Designing a nanobody against a bacterial helicase

How can a binder cover a surface where oily and charged side chains lie side by side? Burying hydrophobic groups pays, but taking water away from a charge is costly unless a partner replaces it. This site on a bacterial DEAD/DEAH box helicase poses that problem across helices, strands and loops.

Target sequence: RAAFKSVTDGKQAAILVPTTILAFQHYKTFKDRLKDFPVTVDYVNRFKSAKEKKETLQKLSEGKIDIIVGTHGLLGKEVKFKDLGIMIID

Starting nanobody: EVQLVESGGGLVQAGGSLRLSCVASGIIFTLFLMAWYRQPPGNERDWVATIFRRRTWYADSVKGRFTVSRDNAKNTLYLQMNSLEPEDTATYYCWDILRGIWGQGTLVTVSS

Folding the sequences together gives this model.
Amino acid sequence: RAAFKSVTDGKQAAILVPTTILAFQHYKTFKDRLKDFPVTVDYVNRFKSAKEKKETLQKLSEGKIDIIVGTHGLLGKEVKFKDLGIMIID
Amino acid sequence: EVQLVESGGGLVQAGGSLRLSCVASGIIFTLFLMAWYRQPPGNERDWVATIFRRRTWYADSVKGRFTVSRDNAKNTLYLQMNSLEPEDTATYYCWDILRGIWGQGTLVTVSS
């Protein structure tokens, strides 16, 4: 596994995965592991409608998502983080 | 391979203190989302503390007595345990939540 990390004191984490299916699978795994903690996990991939994706990215920019899972599209110019602390490339 | 190794356990009298360490090894490792759990003898594993970036959470039974922290330069997670009680006797495990990796555990025994 290759990992690229941008390590700061920021509160948000991004996890990049190579495929749409893996993004959703990792999202489900992390959500389950974190269900008892106030840590918000969401995902962005092509399974979301354009409206859903816009809503998710808005929440991300407002700092309402602690961990975002997605594909290479998370590196696009339209993606804004409020306080990104780490990015993991899987 | 990524591994977690706990240490610092031992026998201590009630009222005493111990600091547990969890050293992470492997290629490019970060400790930004970690937890401590404990398993008392003959019982199920209980949650103790979680750390996510600068945010920490503690089980009610340890709040005010235990402190989780980390030193990223050493790839080490710590659990400072003060005012230990016999009920704190357990094997303590660290857990990397994102990777799903558990350590092997370190035994803490608190005698009265």

Every structure here is computed, and each verdict on binding comes from a prediction about the interface, not from a measurement. Residues are numbered sequentially along each chain, not by an antibody scheme, and belong to the nanobody unless assigned to the target. Each variant is built on the running best and compared with it.

1. What does Arg55Met do in CDR2, where the arginine forms a salt bridge with target Asp66? The variant underperforms in silico by a wide margin, with no dependable placement on the target. Methionine is long but uncharged, so the lost ion pair is a likely cause.

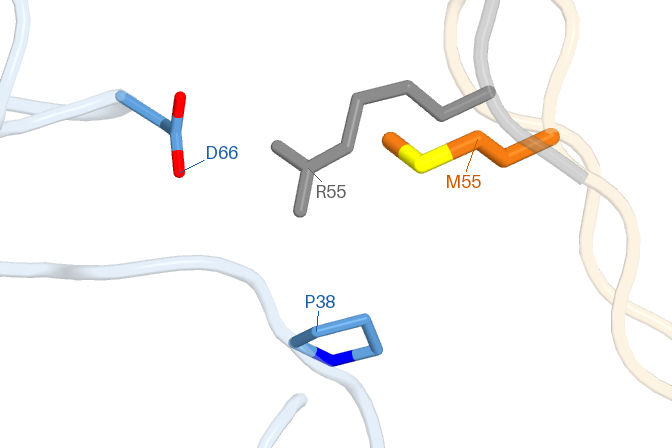
Arg55Met near target Pro38 and Asp66, with the old side chain gray, the new one orange and target residues blue. Dashes in these pictures mark polar contacts in a single prediction; the text goes by what most predictions agree on, which may be fewer bonds.

2. In CDR2, Trp57 rests against target Pro38 and Val39, so how does Trp57Phe fare? The modelled interaction gets stronger, and this becomes the running best. Phenylalanine keeps both contacts. Framework Tyr37 gains a hydrogen bond to target Asp36, Trp47 meets that same aspartate, and Ile97 reaches target Phe37. The smaller ring may let its neighbors settle closer.

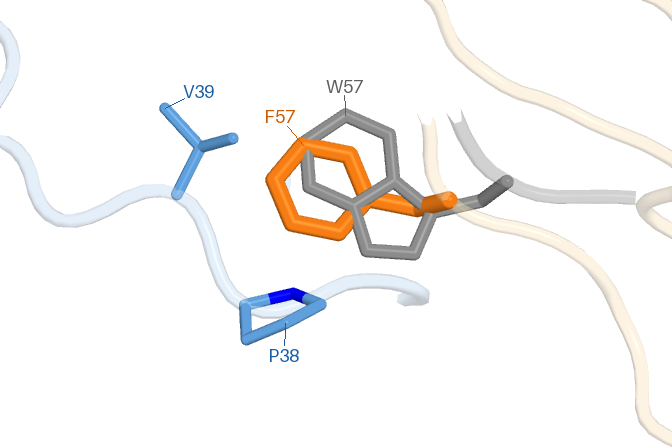
Trp57Phe beside target Pro38 and Val39.

3. Arg53 in CDR2 hydrogen-bonds to the backbone of target Thr8 and Gly10, while Leu98 in CDR3 touches target Phe30 and bonds to the backbone-accessible stretch at target Arg33. What follows from Arg53Lys/Leu98Thr? The pair is computed to be strongly unfavorable, and no reliable complex emerges. Lysine has fewer hydrogen-bond donors and threonine less oily surface, but their effects cannot be separated.

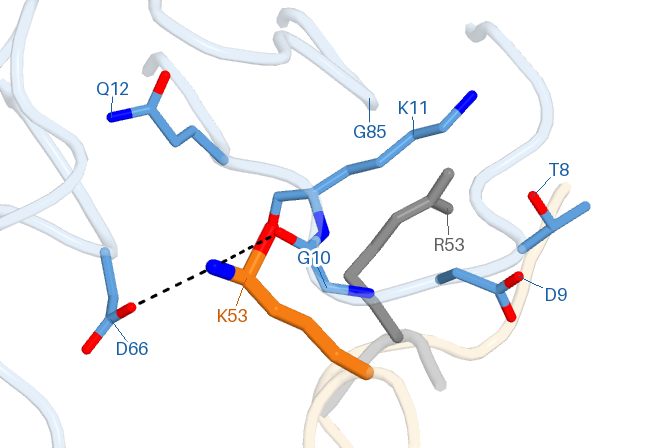
Arg53Lys near target Thr8, Gly10 and Lys11.

4. Phe32 in CDR1 lies against target Ile86 and Ile88. What is the effect of Phe32Tyr? The modelled interaction gets weaker. Tyrosine touches target Ala13 and Ile86 but loses Ile88, while Arg99 picks up target Phe4. The added hydroxyl probably suits this hydrophobic patch poorly and shifts the ring.

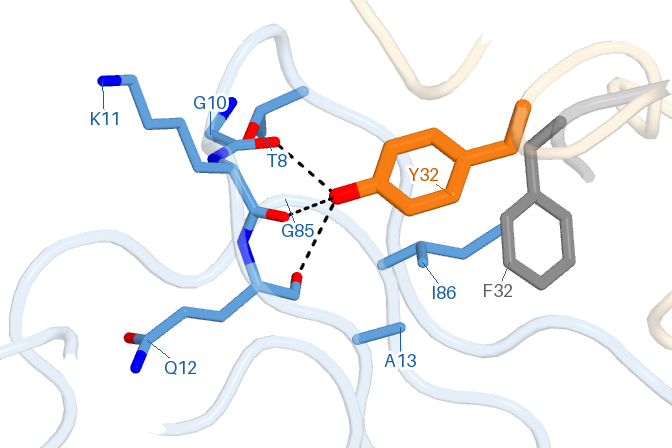
Phe32Tyr with target Ala13 and Ile86.

5. And Phe32Gly, at the same spot against the two target isoleucines? It underperforms heavily in silico and has no trustworthy pose. Glycine leaves nothing to cover the patch, which suggests, alongside the tyrosine result, that this position needs nonpolar bulk.

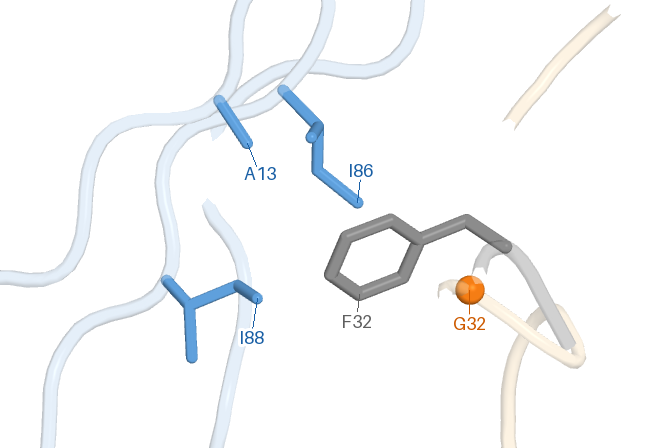
Phe32Gly laid onto the earlier design's pose, with target Ala13, Ile86 and Ile88.

6. Arg99 in CDR3 only grazes target Arg1 and Arg33. What comes of reversing its charge with Arg99Asp? The modelled interaction is essentially unchanged, and the running best stays. Aspartate forms a salt bridge with target Arg1, and Phe29 meets target Ala3. An ion pair at the rim may earn little because water competes for both charges.

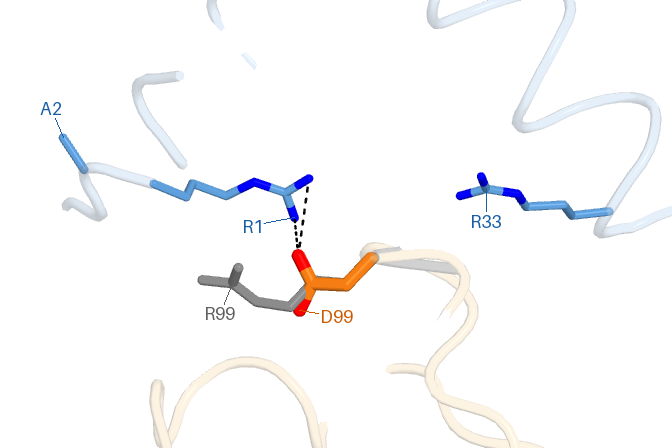
Arg99Asp near target Arg1 and Arg33.

7. How does Arg53Asp/Phe57Leu compare, given that Arg53 bonds to the backbone of target Thr8 and Gly10 and Phe57 covers target Pro38 and Val39? It is computed to be highly unfavorable, with no convincing docked arrangement. Aspartate cannot donate those hydrogen bonds and leucine lacks the flat ring, so either could be responsible.

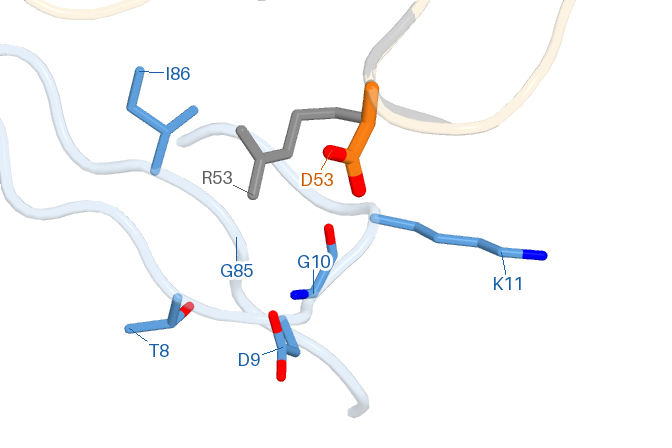
Arg53Asp near target Thr8, Asp9 and Gly10.

8. Besides its hydrogen bonds, Arg53 touches target Gly85 and Ile86, and Leu98 still sits on target Phe30. What happens with Arg53Ile/Leu98Ile? This variant outperforms the running best in silico and replaces it. Ile53 lies along target Lys11, Gln12, Ala13 and Ile86. Ile98 keeps target Phe30 and the backbone bond to target Arg33, and adds target Ile88. Arg55 also gains a hydrogen bond to the backbone of target Lys11. Broader hydrophobic packing plausibly outweighs the lost bonds, though neither change can claim the credit alone.

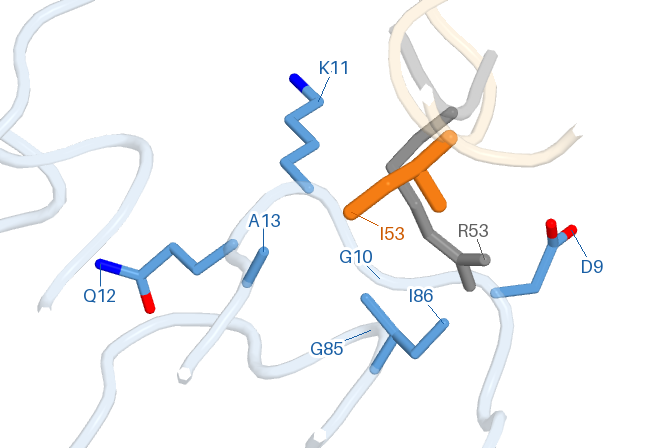
Arg53Ile with target Lys11, Gln12, Ala13 and Ile86.

9. In CDR3, Ile97 makes a backbone hydrogen bond to target Arg33 and contacts target Leu34 and Phe37, while Gly100 just brushes that arginine. Where does Ile97Leu/Gly100Phe lead? The modelled interaction gets much weaker, and the pose is uncertain. Different branching at 97 or a bulky ring at 100 could distort the loop.

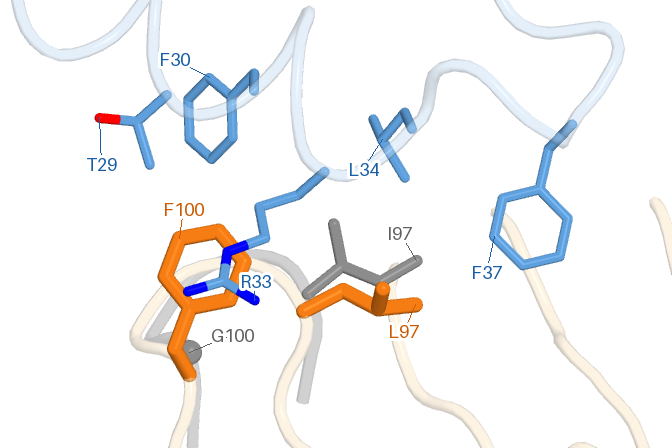
Ile97Leu/Gly100Phe near target Arg33, Leu34 and Phe37.

10. Arg54 bonds to the backbone of target Asp9 and pairs with target Asp83, while Arg55 bonds to the backbone of target Lys11 and pairs with target Asp66. What does Arg54Lys/Arg55Tyr do to CDR2? It underperforms severely in silico, without a credible pose. Losing the charge at 55 would echo the methionine result, but the lysine may contribute too.

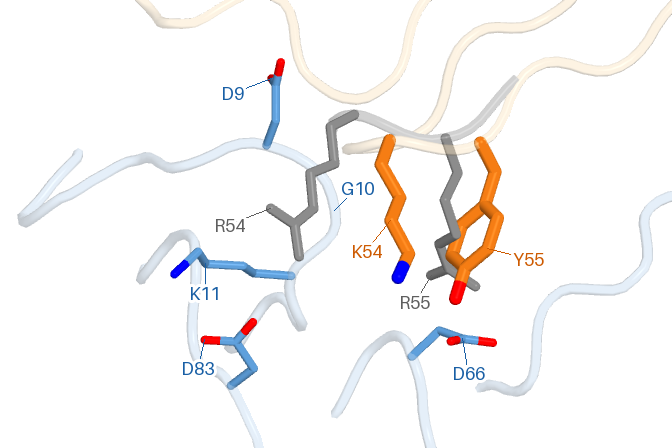
Arg54Lys/Arg55Tyr near target Asp9, Lys11, Asp66 and Asp83.

11. What about Arg55Ser alone, replacing the arginine that links target Lys11 and Asp66? The change is computed to be unfavorable. Serine makes only glancing contact with target Lys11, and both polar links disappear. Every replacement tried here removes the positive charge, which points to the salt bridge as valuable.

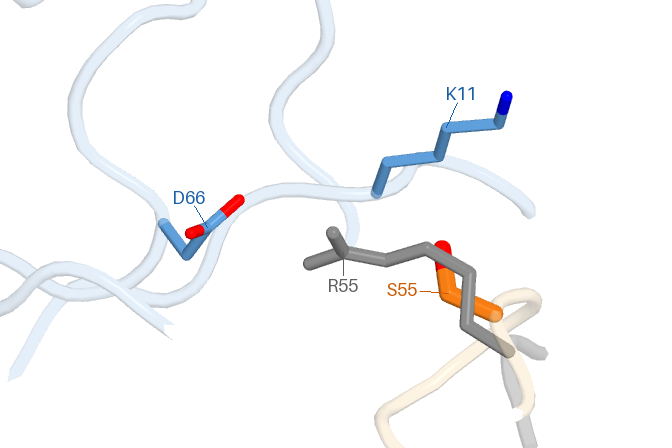
Arg55Ser with target Lys11 and Asp66.

12. Gly100 lies just within reach of target Arg33, so how does Gly100Glu turn out? The modelled interaction becomes far weaker. Glutamate does form a salt bridge with that arginine, but Tyr37 and Trp47 lose their hold on target Asp36. A side chain here seems to displace the nanobody, costing more than the ion pair returns.

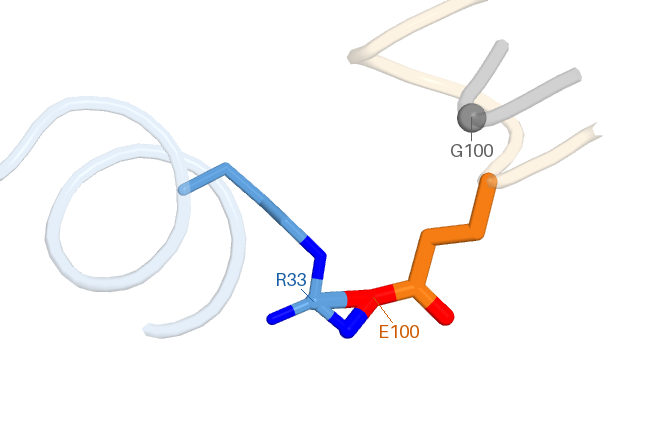
Gly100Glu beside target Arg33.

13. In CDR1, Ile28 has no lasting target contact and Leu33 skims target Ile67. What is the result of Ile28Val/Leu33Pro? The pair is computed to be very unfavorable, and no placement is dependable. Such sparse contacts do not explain this, but proline restricts the backbone and removes an amide hydrogen, which could disturb the fold.

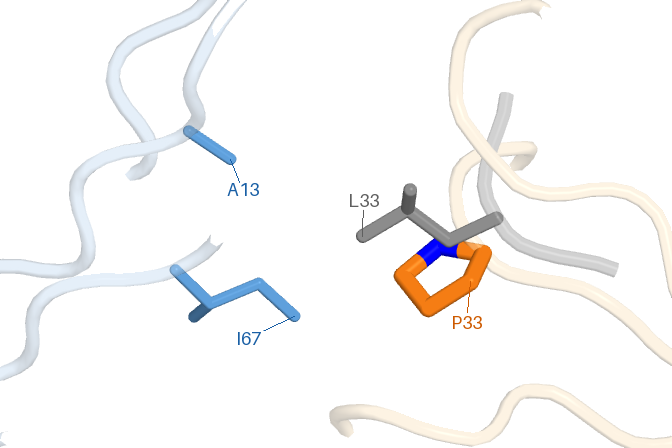
Leu33Pro near target Ala13 and Ile67.

14. How does Ile28Val behave by itself, replacing a residue with no regular partner on the target? It performs about equally in silico and is not carried forward. Valine touches target Phe4, while Tyr37 loses some packing against target Asp36. This makes proline the likelier cause of the previous result.

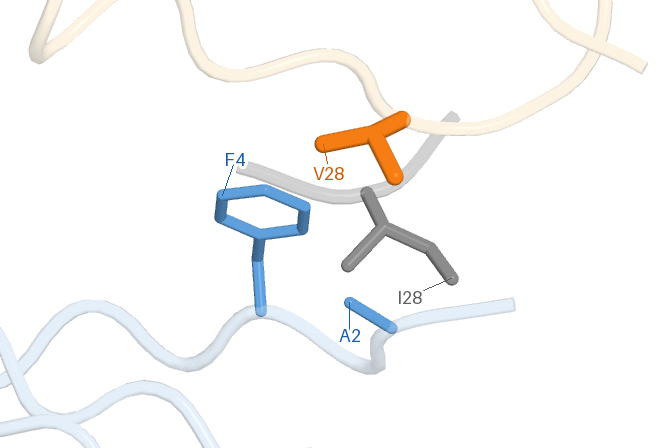
Ile28Val with target Ala2 and Phe4.

15. Trp95, at the base of CDR3, leans on target Arg33. What does Trp95Gln bring? The modelled interaction weakens sharply. Glutamine keeps no consistent target contact, and Tyr37 and Trp47 let go of target Asp36. The broad indole ring probably both supports the arginine and positions the neighboring framework.

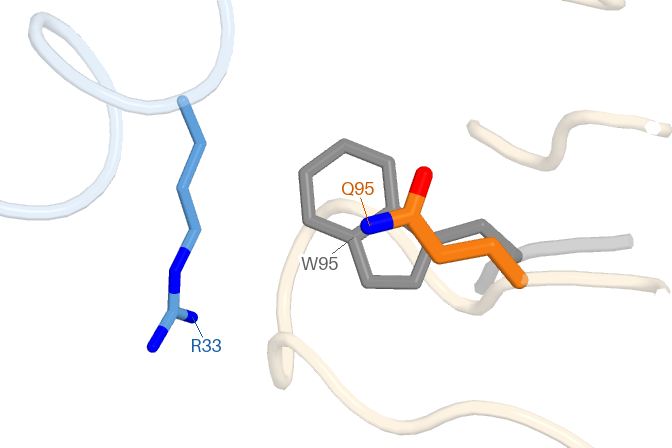
Trp95Gln near target Arg33.

16. Phe29 in CDR1 has no persistent contact, whereas Ile53 lines target Lys11 to Ala13 and Ile86. How does Phe29Ser/Ile53Arg fare? It underperforms in silico. Serine finds no partner, and arginine regains its bonds to the backbone of target Thr8 and Gly10, but Arg55 loses its bond to target Lys11. This fits a preference for isoleucine at 53, although the loss of Phe29 may also matter.

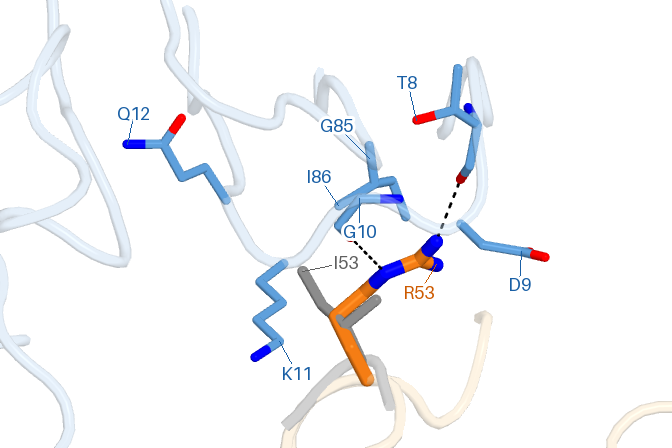
Ile53Arg with target Thr8, Gly10 and Ile86.

17. Thr30 in CDR1 makes no sustained contact with the target. What does Thr30Ile do? The change is computed to be favorable and joins the running best. Isoleucine only brushes target Val7, and Tyr37 loses some packing on target Asp36, so the contacts leave the gain unexplained. A nonpolar group may simply suit the edge of the hydrophobic patch.

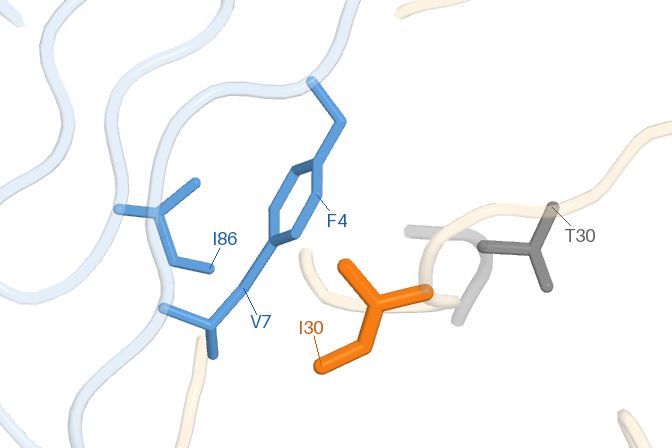
Thr30Ile near target Phe4, Val7 and Ile86.

18. Phe29 now rests on target Phe4, and Gly100 still grazes target Arg33. What follows from Phe29Lys/Gly100Glu? The variant underperforms badly in silico. Lysine loses the aromatic contact, while glutamate again pairs with target Arg33. Ile30 reaches target Ile86, but the links to target Asp36 and the Lys11 backbone go. Gly100Glu did similar harm alone, so the lysine's share is unclear.

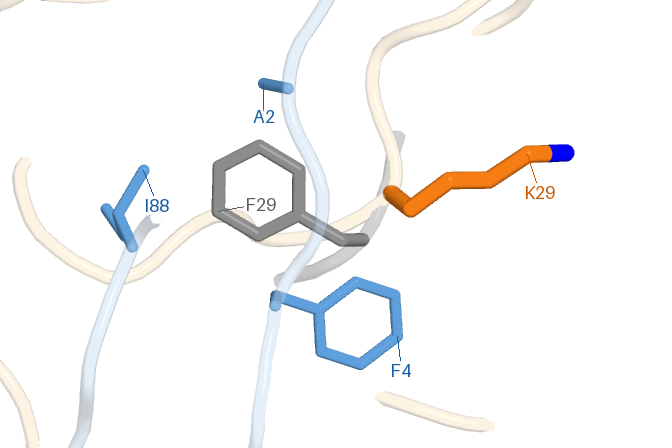
Phe29Lys near target Ala2, Phe4 and Ile88.

19. With Phe57 on target Pro38 and Val39 and Gly100 at the edge of target Arg33, how does Phe57Leu/Gly100Gln compare? The modelled interaction gets much weaker, with no reliable pose. Every variant that replaces Gly100 fares poorly, as do both carrying Leu57, so either change could account for it.

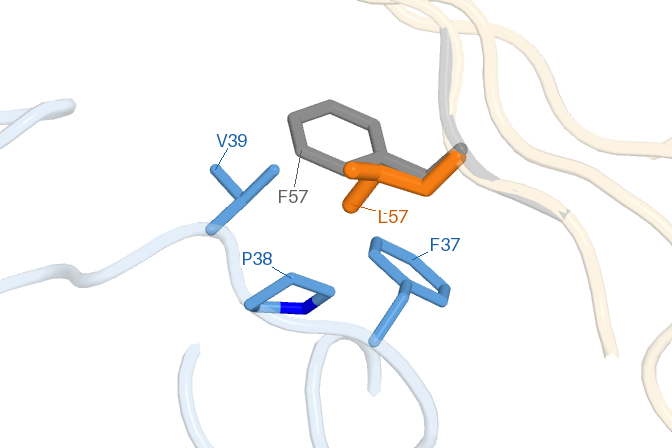
Phe57Leu laid onto the earlier design's pose, with target Phe37, Pro38 and Val39.

The overall best design comes from variant 17 and carries Thr30Ile/Arg53Ile/Trp57Phe/Leu98Ile. It far outperforms the starting nanobody in silico, although its interface is predicted with only moderate confidence.

Final nanobody: EVQLVESGGGLVQAGGSLRLSCVASGIIFILFLMAWYRQPPGNERDWVATIFIRRTFYADSVKGRFTVSRDNAKNTLYLQMNSLEPEDTATYYCWDIIRGIWGQGTLVTVSS

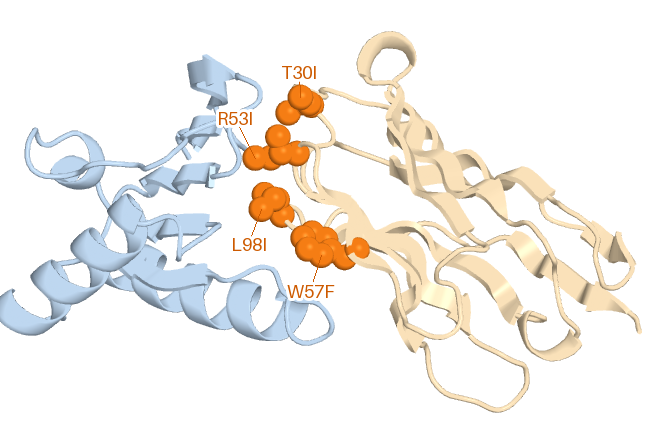
The final complex, with the target pale blue, the nanobody pale orange and the side chains that differ from the start as orange spheres.

So what does this target want? The predictions favor broad hydrophobic coverage: Phe32 on target Ile86 and Ile88, Phe57 on target Pro38 and Val39, and isoleucines at 53 and 98, supported as a pair, against target Ile86 and Phe30 respectively. They also favor isoleucine at 30. Phe52 and Ile97 extend the coverage, though neither is tested alone.

Among polar partners, the predictions favor Arg55 for target Asp66 and the aromatic Trp95 for target Arg33, with Tyr37 and Trp47 kept against target Asp36. They argue against a hydroxyl or a gap at 32, an uncharged residue at 55, glutamine at 95, probably proline at 33, and the larger residues tried in place of Gly100. New salt bridges at the rim bring no predicted gain, and are best avoided when they disrupt established contacts.